A phenylalanine, set beside a tyrosine on a helix, marks the aromatic-rich site considered here on ribosomal silencing factor RsfS from Eubacteriales. The binder is a 119-residue nanobody. All structures and binding effects described are computed, and none is measured.

Target sequence: MTSLELAKEAAKILDSKKGIDIQAIGVREVTTLADYFVIAAGGSGTQVKALADEVEFQFKQLGISPNHIEGHRSNTWILLDYGNVVVHVFLKETRDFYDLERLWQDGEQIDLSSVLE

Starting nanobody: EVQLVESGGGVVQPGGSLRLSCAASGSLSSLPLLYWYRQAAGIERELIATINRDRSASYVDSVKGRFTISRDNSENTMYLQMNSLRAEDTGLYYCAAAKSLISLEPSYWGQGTLVTVSS

Numbering is sequential along each chain rather than by an antibody scheme. Every mutation is in the binder, and each variant is made from and compared with the running best, initially the starting nanobody.

Assume Leu31Phe/Ala98Leu is introduced. Is binding predicted to drop?

Prediction: No, it stays about level, and the pair is not kept. Neither position 31 in CDR1 nor position 98 in CDR3 touches the target consistently, before or after enlargement. Binder Ile102 gains a backbone hydrogen bond to target His88, without evident benefit.

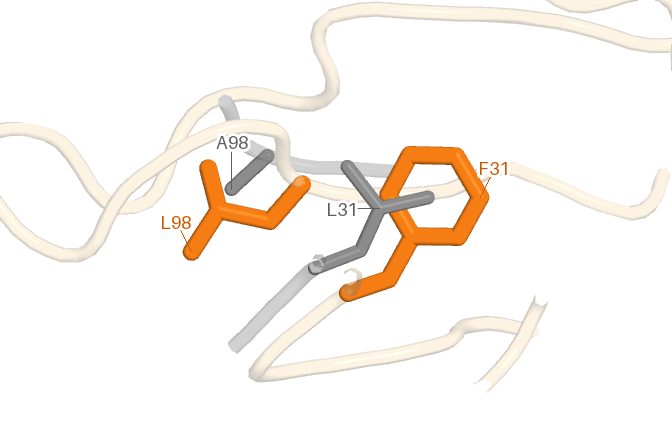
Leu31Phe/Ala98Leu is shown with old side chains in gray and new ones in orange; target residues, blue in close-ups, are too distant to appear here. Each close-up shows one of several predicted models, with close polar atoms joined by dashes; the text counts only contacts that most of the models share.

What is the call on Ser58Thr/Glu105Met: keep, cut or indifferent?

Prediction: Cut; modelled binding worsens greatly. In the running best, CDR2 Ser58 lies against target Phe97 and hydrogen-bonds to its backbone, while CDR3 Glu105 rests on target Trp77. The variant cannot be placed reliably, so its contacts are unknown and neither mutation can be blamed alone.

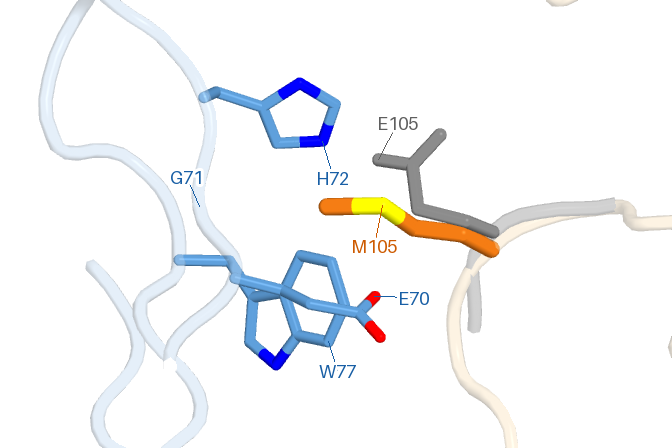
Glu105Met is laid onto the earlier design's pose, beside target Glu70, His72 and Trp77.

What happens to binding with Asn52Arg/Ile102Val?

Prediction: Computed binding increases, making this the running best. In CDR2, Asn52 only grazes target Arg102 and Leu103, whereas the longer arginine lies against both and hydrogen-bonds to the backbone of target Phe97 and Tyr98. In CDR3, valine retains isoleucine's contacts with target Leu33 and Phe37 and adds Thr31 and Val86. Binder Val60 loses touch with target Phe97. This variant alone cannot divide the credit between its mutations.

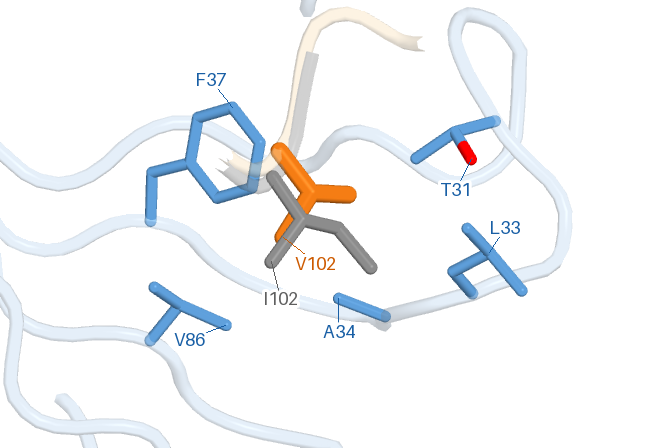
Ile102Val is shown among target Thr31, Leu33, Phe37 and Val86.

How would Pro32Leu change engagement with the target?

Prediction: It weakens modelled engagement and is dropped. The CDR1 proline has no lasting target contact. Leucine reaches target Leu103, but binder Leu101 loses its packing against target Trp104. That exchange, or the loss of proline's rigidity, may outweigh the new hydrophobic contact.

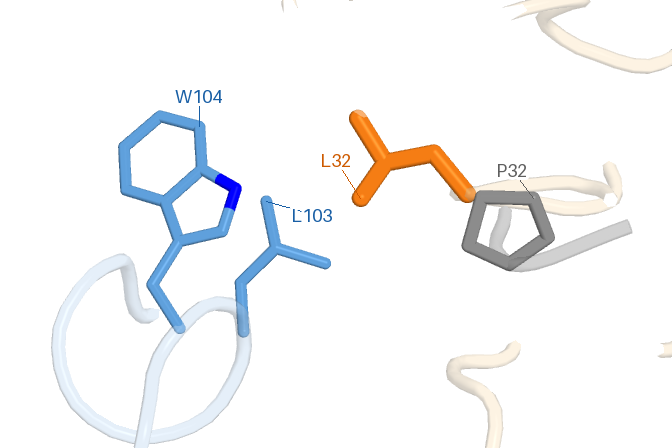
Pro32Leu appears beside target Leu103 and Trp104.

Suppose Asp54Thr is introduced. Is binding expected to fall?

Prediction: Yes, it is expected to fall, so Asp54 stays. This CDR2 aspartate forms a salt bridge with target Arg102, while neutral threonine merely brushes target Gln105. Binder Ser56 also stops packing against that arginine. The lost charge pairing is the likely cost.

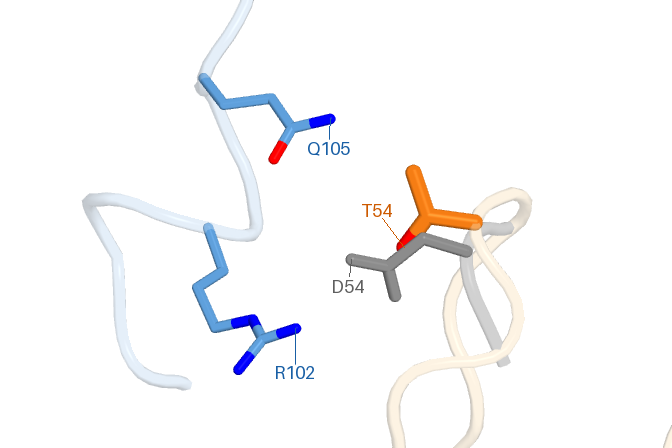
Asp54Thr is shown with target Arg102 and Gln105.

Keep, cut or indifferent: which fits Ser107Asp?

Prediction: Indifferent; computed binding is about flat, and the running best stands. Neither side chain makes a persistent target contact from this CDR3 position, so the added charge probably has little to act on.

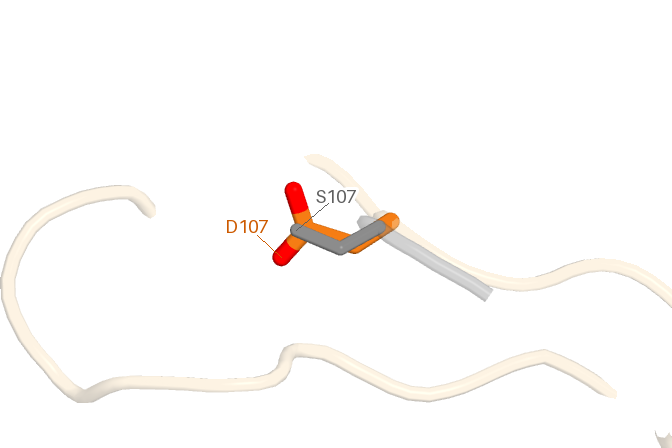
Ser107Asp is shown with no target residue near enough to draw.

If Leu101Gly is introduced, what happens to binding?

Prediction: Modelled binding increases greatly, and Gly101 joins Arg52 and Val102 in the running best. The CDR3 leucine touches target Val30, Leu103 and Trp104. Glycine gives up this packing but preserves the backbone hydrogen bond to Trp104. Elsewhere, binder Asp54 and Ser56 gain hydrogen bonds to target Gln105 and Arg102 respectively, while binder Leu33 parts from target Tyr98. Less bulk or a freer backbone may let the nanobody settle into better polar contacts.

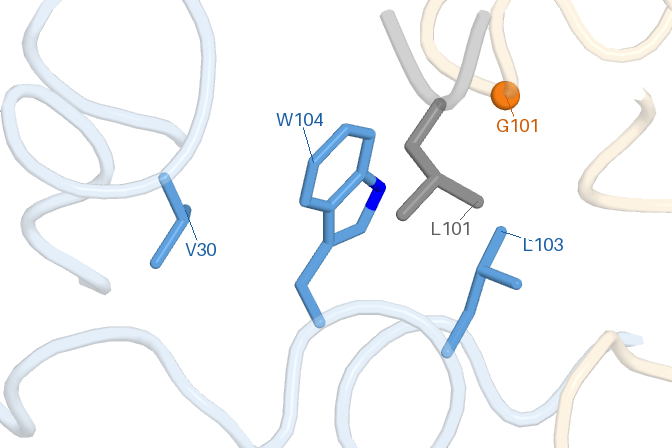
Leu101Gly appears with target Val30, Leu103 and Trp104.

How would Gly101Met/Glu105Val alter engagement?

Prediction: The pair sharply weakens computed engagement and is discarded. Methionine keeps the backbone hydrogen bond to target Trp104 and adds packing there, while valine, like glutamate, touches target Trp77. A penalty for bulk at 101 would fit the leucine result, but the change at 105 could also be responsible.

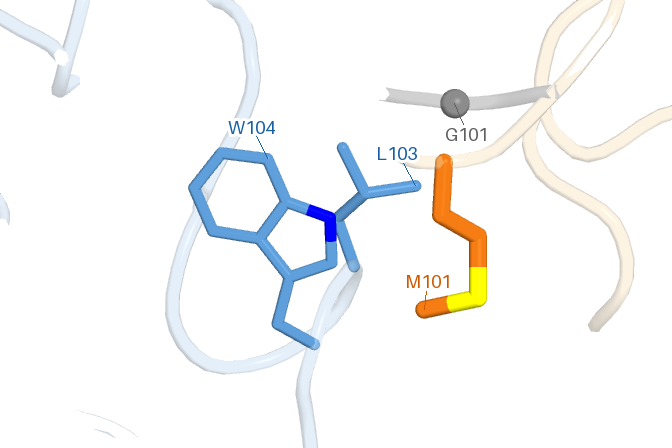
Gly101Met is shown beside target Leu103 and Trp104.

Assume Ser58Val/Leu104Tyr is introduced. Is binding predicted to drop?

Prediction: Yes, it is predicted to drop steeply, and neither mutation is kept. Valine lacks the hydroxyl that suits binder Ser58 to bonding with the backbone of target Phe97. Tyrosine adds size and polarity where CDR3 Leu104 nestles among target Trp77, Phe90 and Tyr98. Either could hurt, but there is no dependable bound structure to consult.

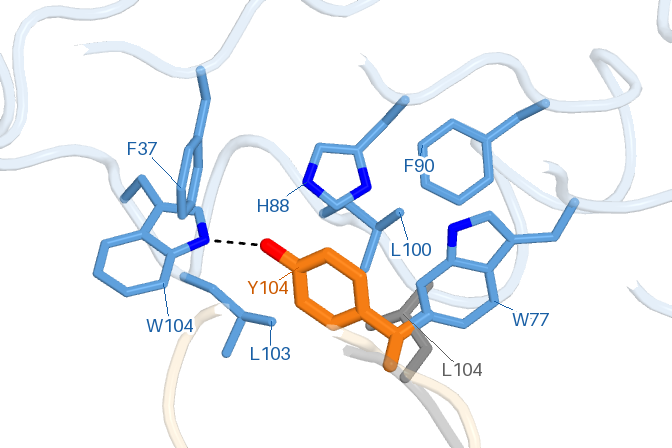
Leu104Tyr is shown amid target residues including Phe37, Trp77, His88 and Phe90.

What is the call on Leu104Asp: keep, cut or indifferent?

Prediction: Cut; expected binding is far worse. Leucine suits the aromatic cluster of target Trp77, Phe90 and Tyr98. The variant's placement is uncertain, but aspartate would plausibly sacrifice hydrophobic packing and bring a charge into nonpolar surroundings.

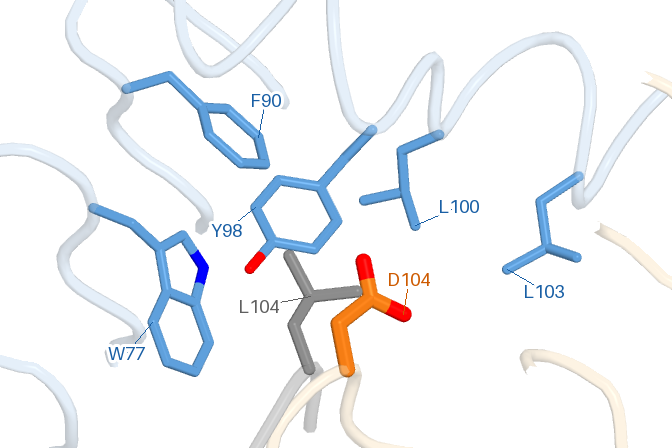
Leu104Asp is overlaid on the earlier design's pose, near target Trp77, Phe90 and Tyr98.

What becomes of binding with Ser103Phe?

Prediction: Modelled binding decreases greatly, so Ser103 remains. This CDR3 serine hydrogen-bonds to target Glu70, whereas phenylalanine lies against target His68, Leu79 and Asp81. Binder Leu104 and Glu105 pick up backbone hydrogen bonds to Glu70, and Glu105 also packs against it. The loop seems to rearrange around the ring, without making up for the small polar side chain it loses.

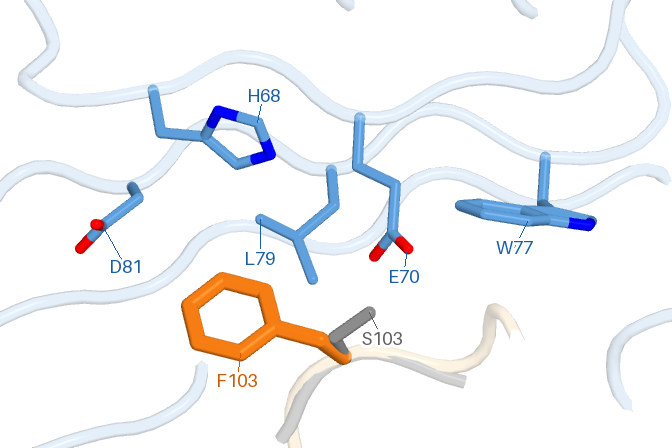
Ser103Phe appears with target His68, Glu70, Leu79 and Asp81.

How would Thr50Trp/Glu105Tyr affect engagement?

Prediction: It greatly weakens computed engagement and is set aside. Beforehand, CDR2 Thr50 meets target Phe97 and binder Glu105 meets target Trp77. Large rings might crowd these contacts, but the variant has no trustworthy placement, and the two effects cannot be separated.

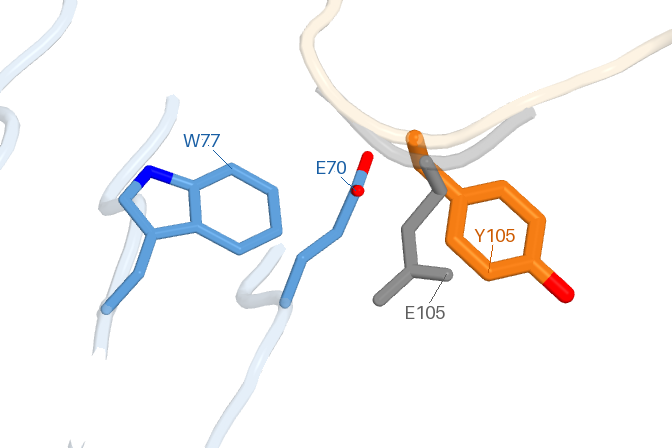
Glu105Tyr is superimposed on the earlier design's pose, beside target Glu70 and Trp77.

Suppose Ser56Gly is introduced. Is binding expected to fall?

Prediction: Yes, a large fall is expected, and serine is retained. In CDR2 it both touches and hydrogen-bonds to target Arg102, while glycine holds no stable contact. Binder Arg52 also trades its hydrogen bonds to the backbone of target Phe97 and Tyr98 for a salt bridge with target Asp99. The serine therefore appears to support a wider polar network.

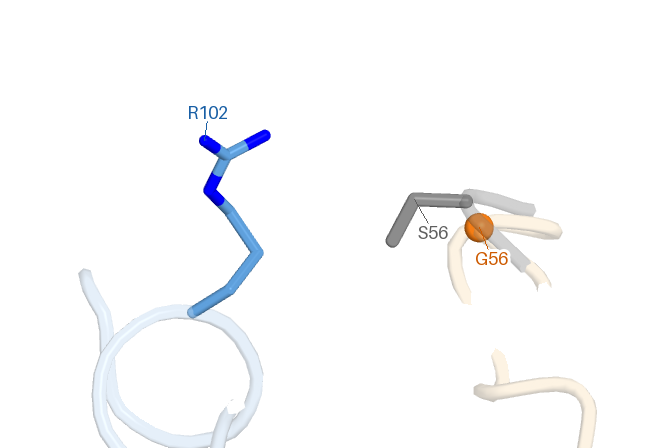
Ser56Gly is shown next to target Arg102.

Keep, cut or indifferent: where does Ser100Arg belong?

Prediction: Cut; modelled binding is much worse. The CDR3 serine only skims target Leu33 and Trp104, and arginine scarcely reaches target Thr31. Binder Val102 gains contact with target Leu79, but binder Gly101 loses its backbone hydrogen bond to target Trp104. The damage may thus be indirect, arising from a disturbed neighbor.

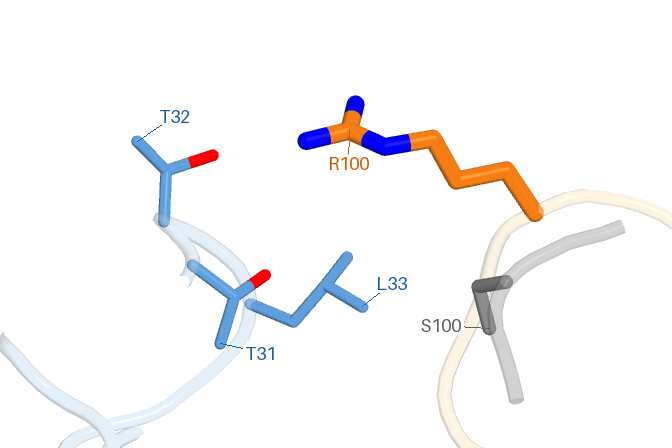
Ser100Arg appears near target Thr31, Thr32 and Leu33.

If Arg52Asn is introduced, what happens to binding?

Prediction: Computed binding decreases, so arginine stays. Asparagine touches target Leu103 but loses the packing against target Arg102 and the hydrogen bonds to the backbone of target Phe97 and Tyr98. This reversal isolates position 52, suggesting that arginine's reach is worth having despite the like charge of nearby Arg102.

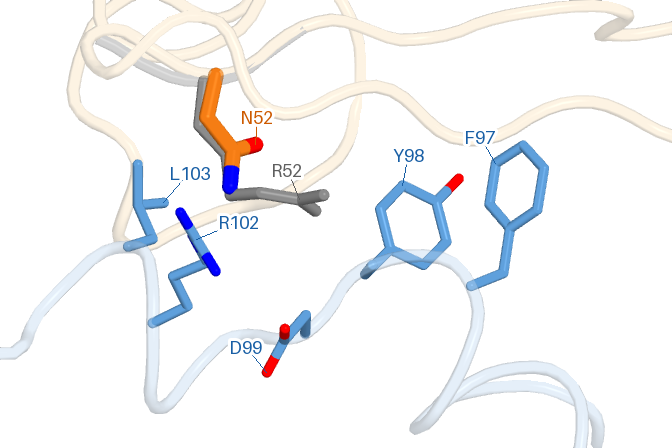
Arg52Asn is shown with target Phe97, Tyr98, Arg102 and Leu103.

How would Val102Gln change engagement?

Prediction: It severely weakens modelled engagement and is not adopted. Both side chains contact target Leu33, Phe37 and Val86, so the partners alone do not explain the result. Placing a polar amide against this hydrophobic patch is probably costly. Binder Asp54 also loses its hydrogen bond to target Gln105, while binder Ser100 gains packing against target Leu33.

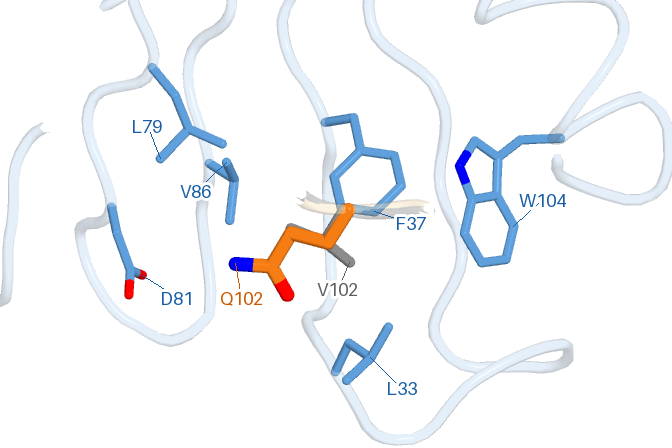
Val102Gln is shown among target residues including Leu33, Phe37 and Val86.

The best design overall carries Asn52Arg/Leu101Gly/Ile102Val. It is predicted to bind far better than the starting nanobody, with a confidently modelled interface.

Final sequence: EVQLVESGGGVVQPGGSLRLSCAASGSLSSLPLLYWYRQAAGIERELIATIRRDRSASYVDSVKGRFTISRDNSENTMYLQMNSLRAEDTGLYYCAAAKSGVSLEPSYWGQGTLVTVSS

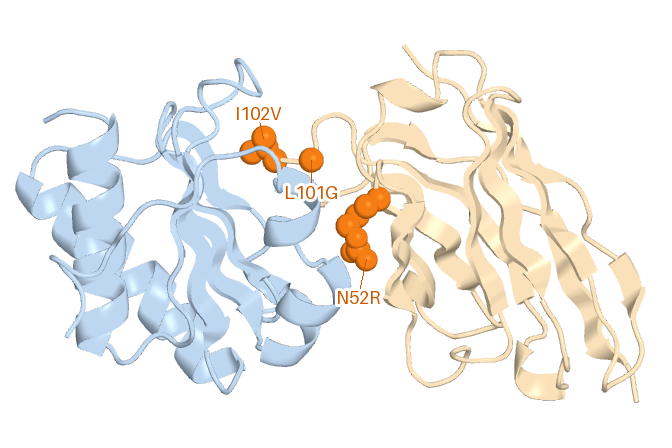
The final complex is shown with the target in pale blue, the binder in pale orange and side chains that differ from the start as orange spheres.

Against this target, the predictions favor a polar CDR2 along the helical part of the site. Binder Arg52 and Ser58 supply hydrogen bonds to the target backbone around Phe97, while acidic Asp54 and hydroxyl-bearing Ser56 engage target Arg102. Binder Leu33, Tyr35, Leu47 and Thr50 add packing across target Phe97, Tyr98 and Leu103, though none is tested alone.

In CDR3, they favor glycine at 101, bonded through its backbone to target Trp104, and a small hydrogen-bonding serine at 103 for target Glu70. Aliphatic side chains suit the two hydrophobic patches: valine at 102 for target Leu33, Phe37 and Val86, and leucine at 104 for target Trp77, Phe90 and Tyr98. Binder Glu105 rests on target Trp77, but it changes only in pairs, leaving its own requirements uncertain.

The predictions argue against leucine at binder position 32, bulky replacements at 100, 101 or 103, polar or charged groups at 102 or 104, and removing the hydrogen-bonding groups or the negative charge from the CDR2 network. Extra packing is no advantage in itself, particularly when it displaces well-matched contacts nearby.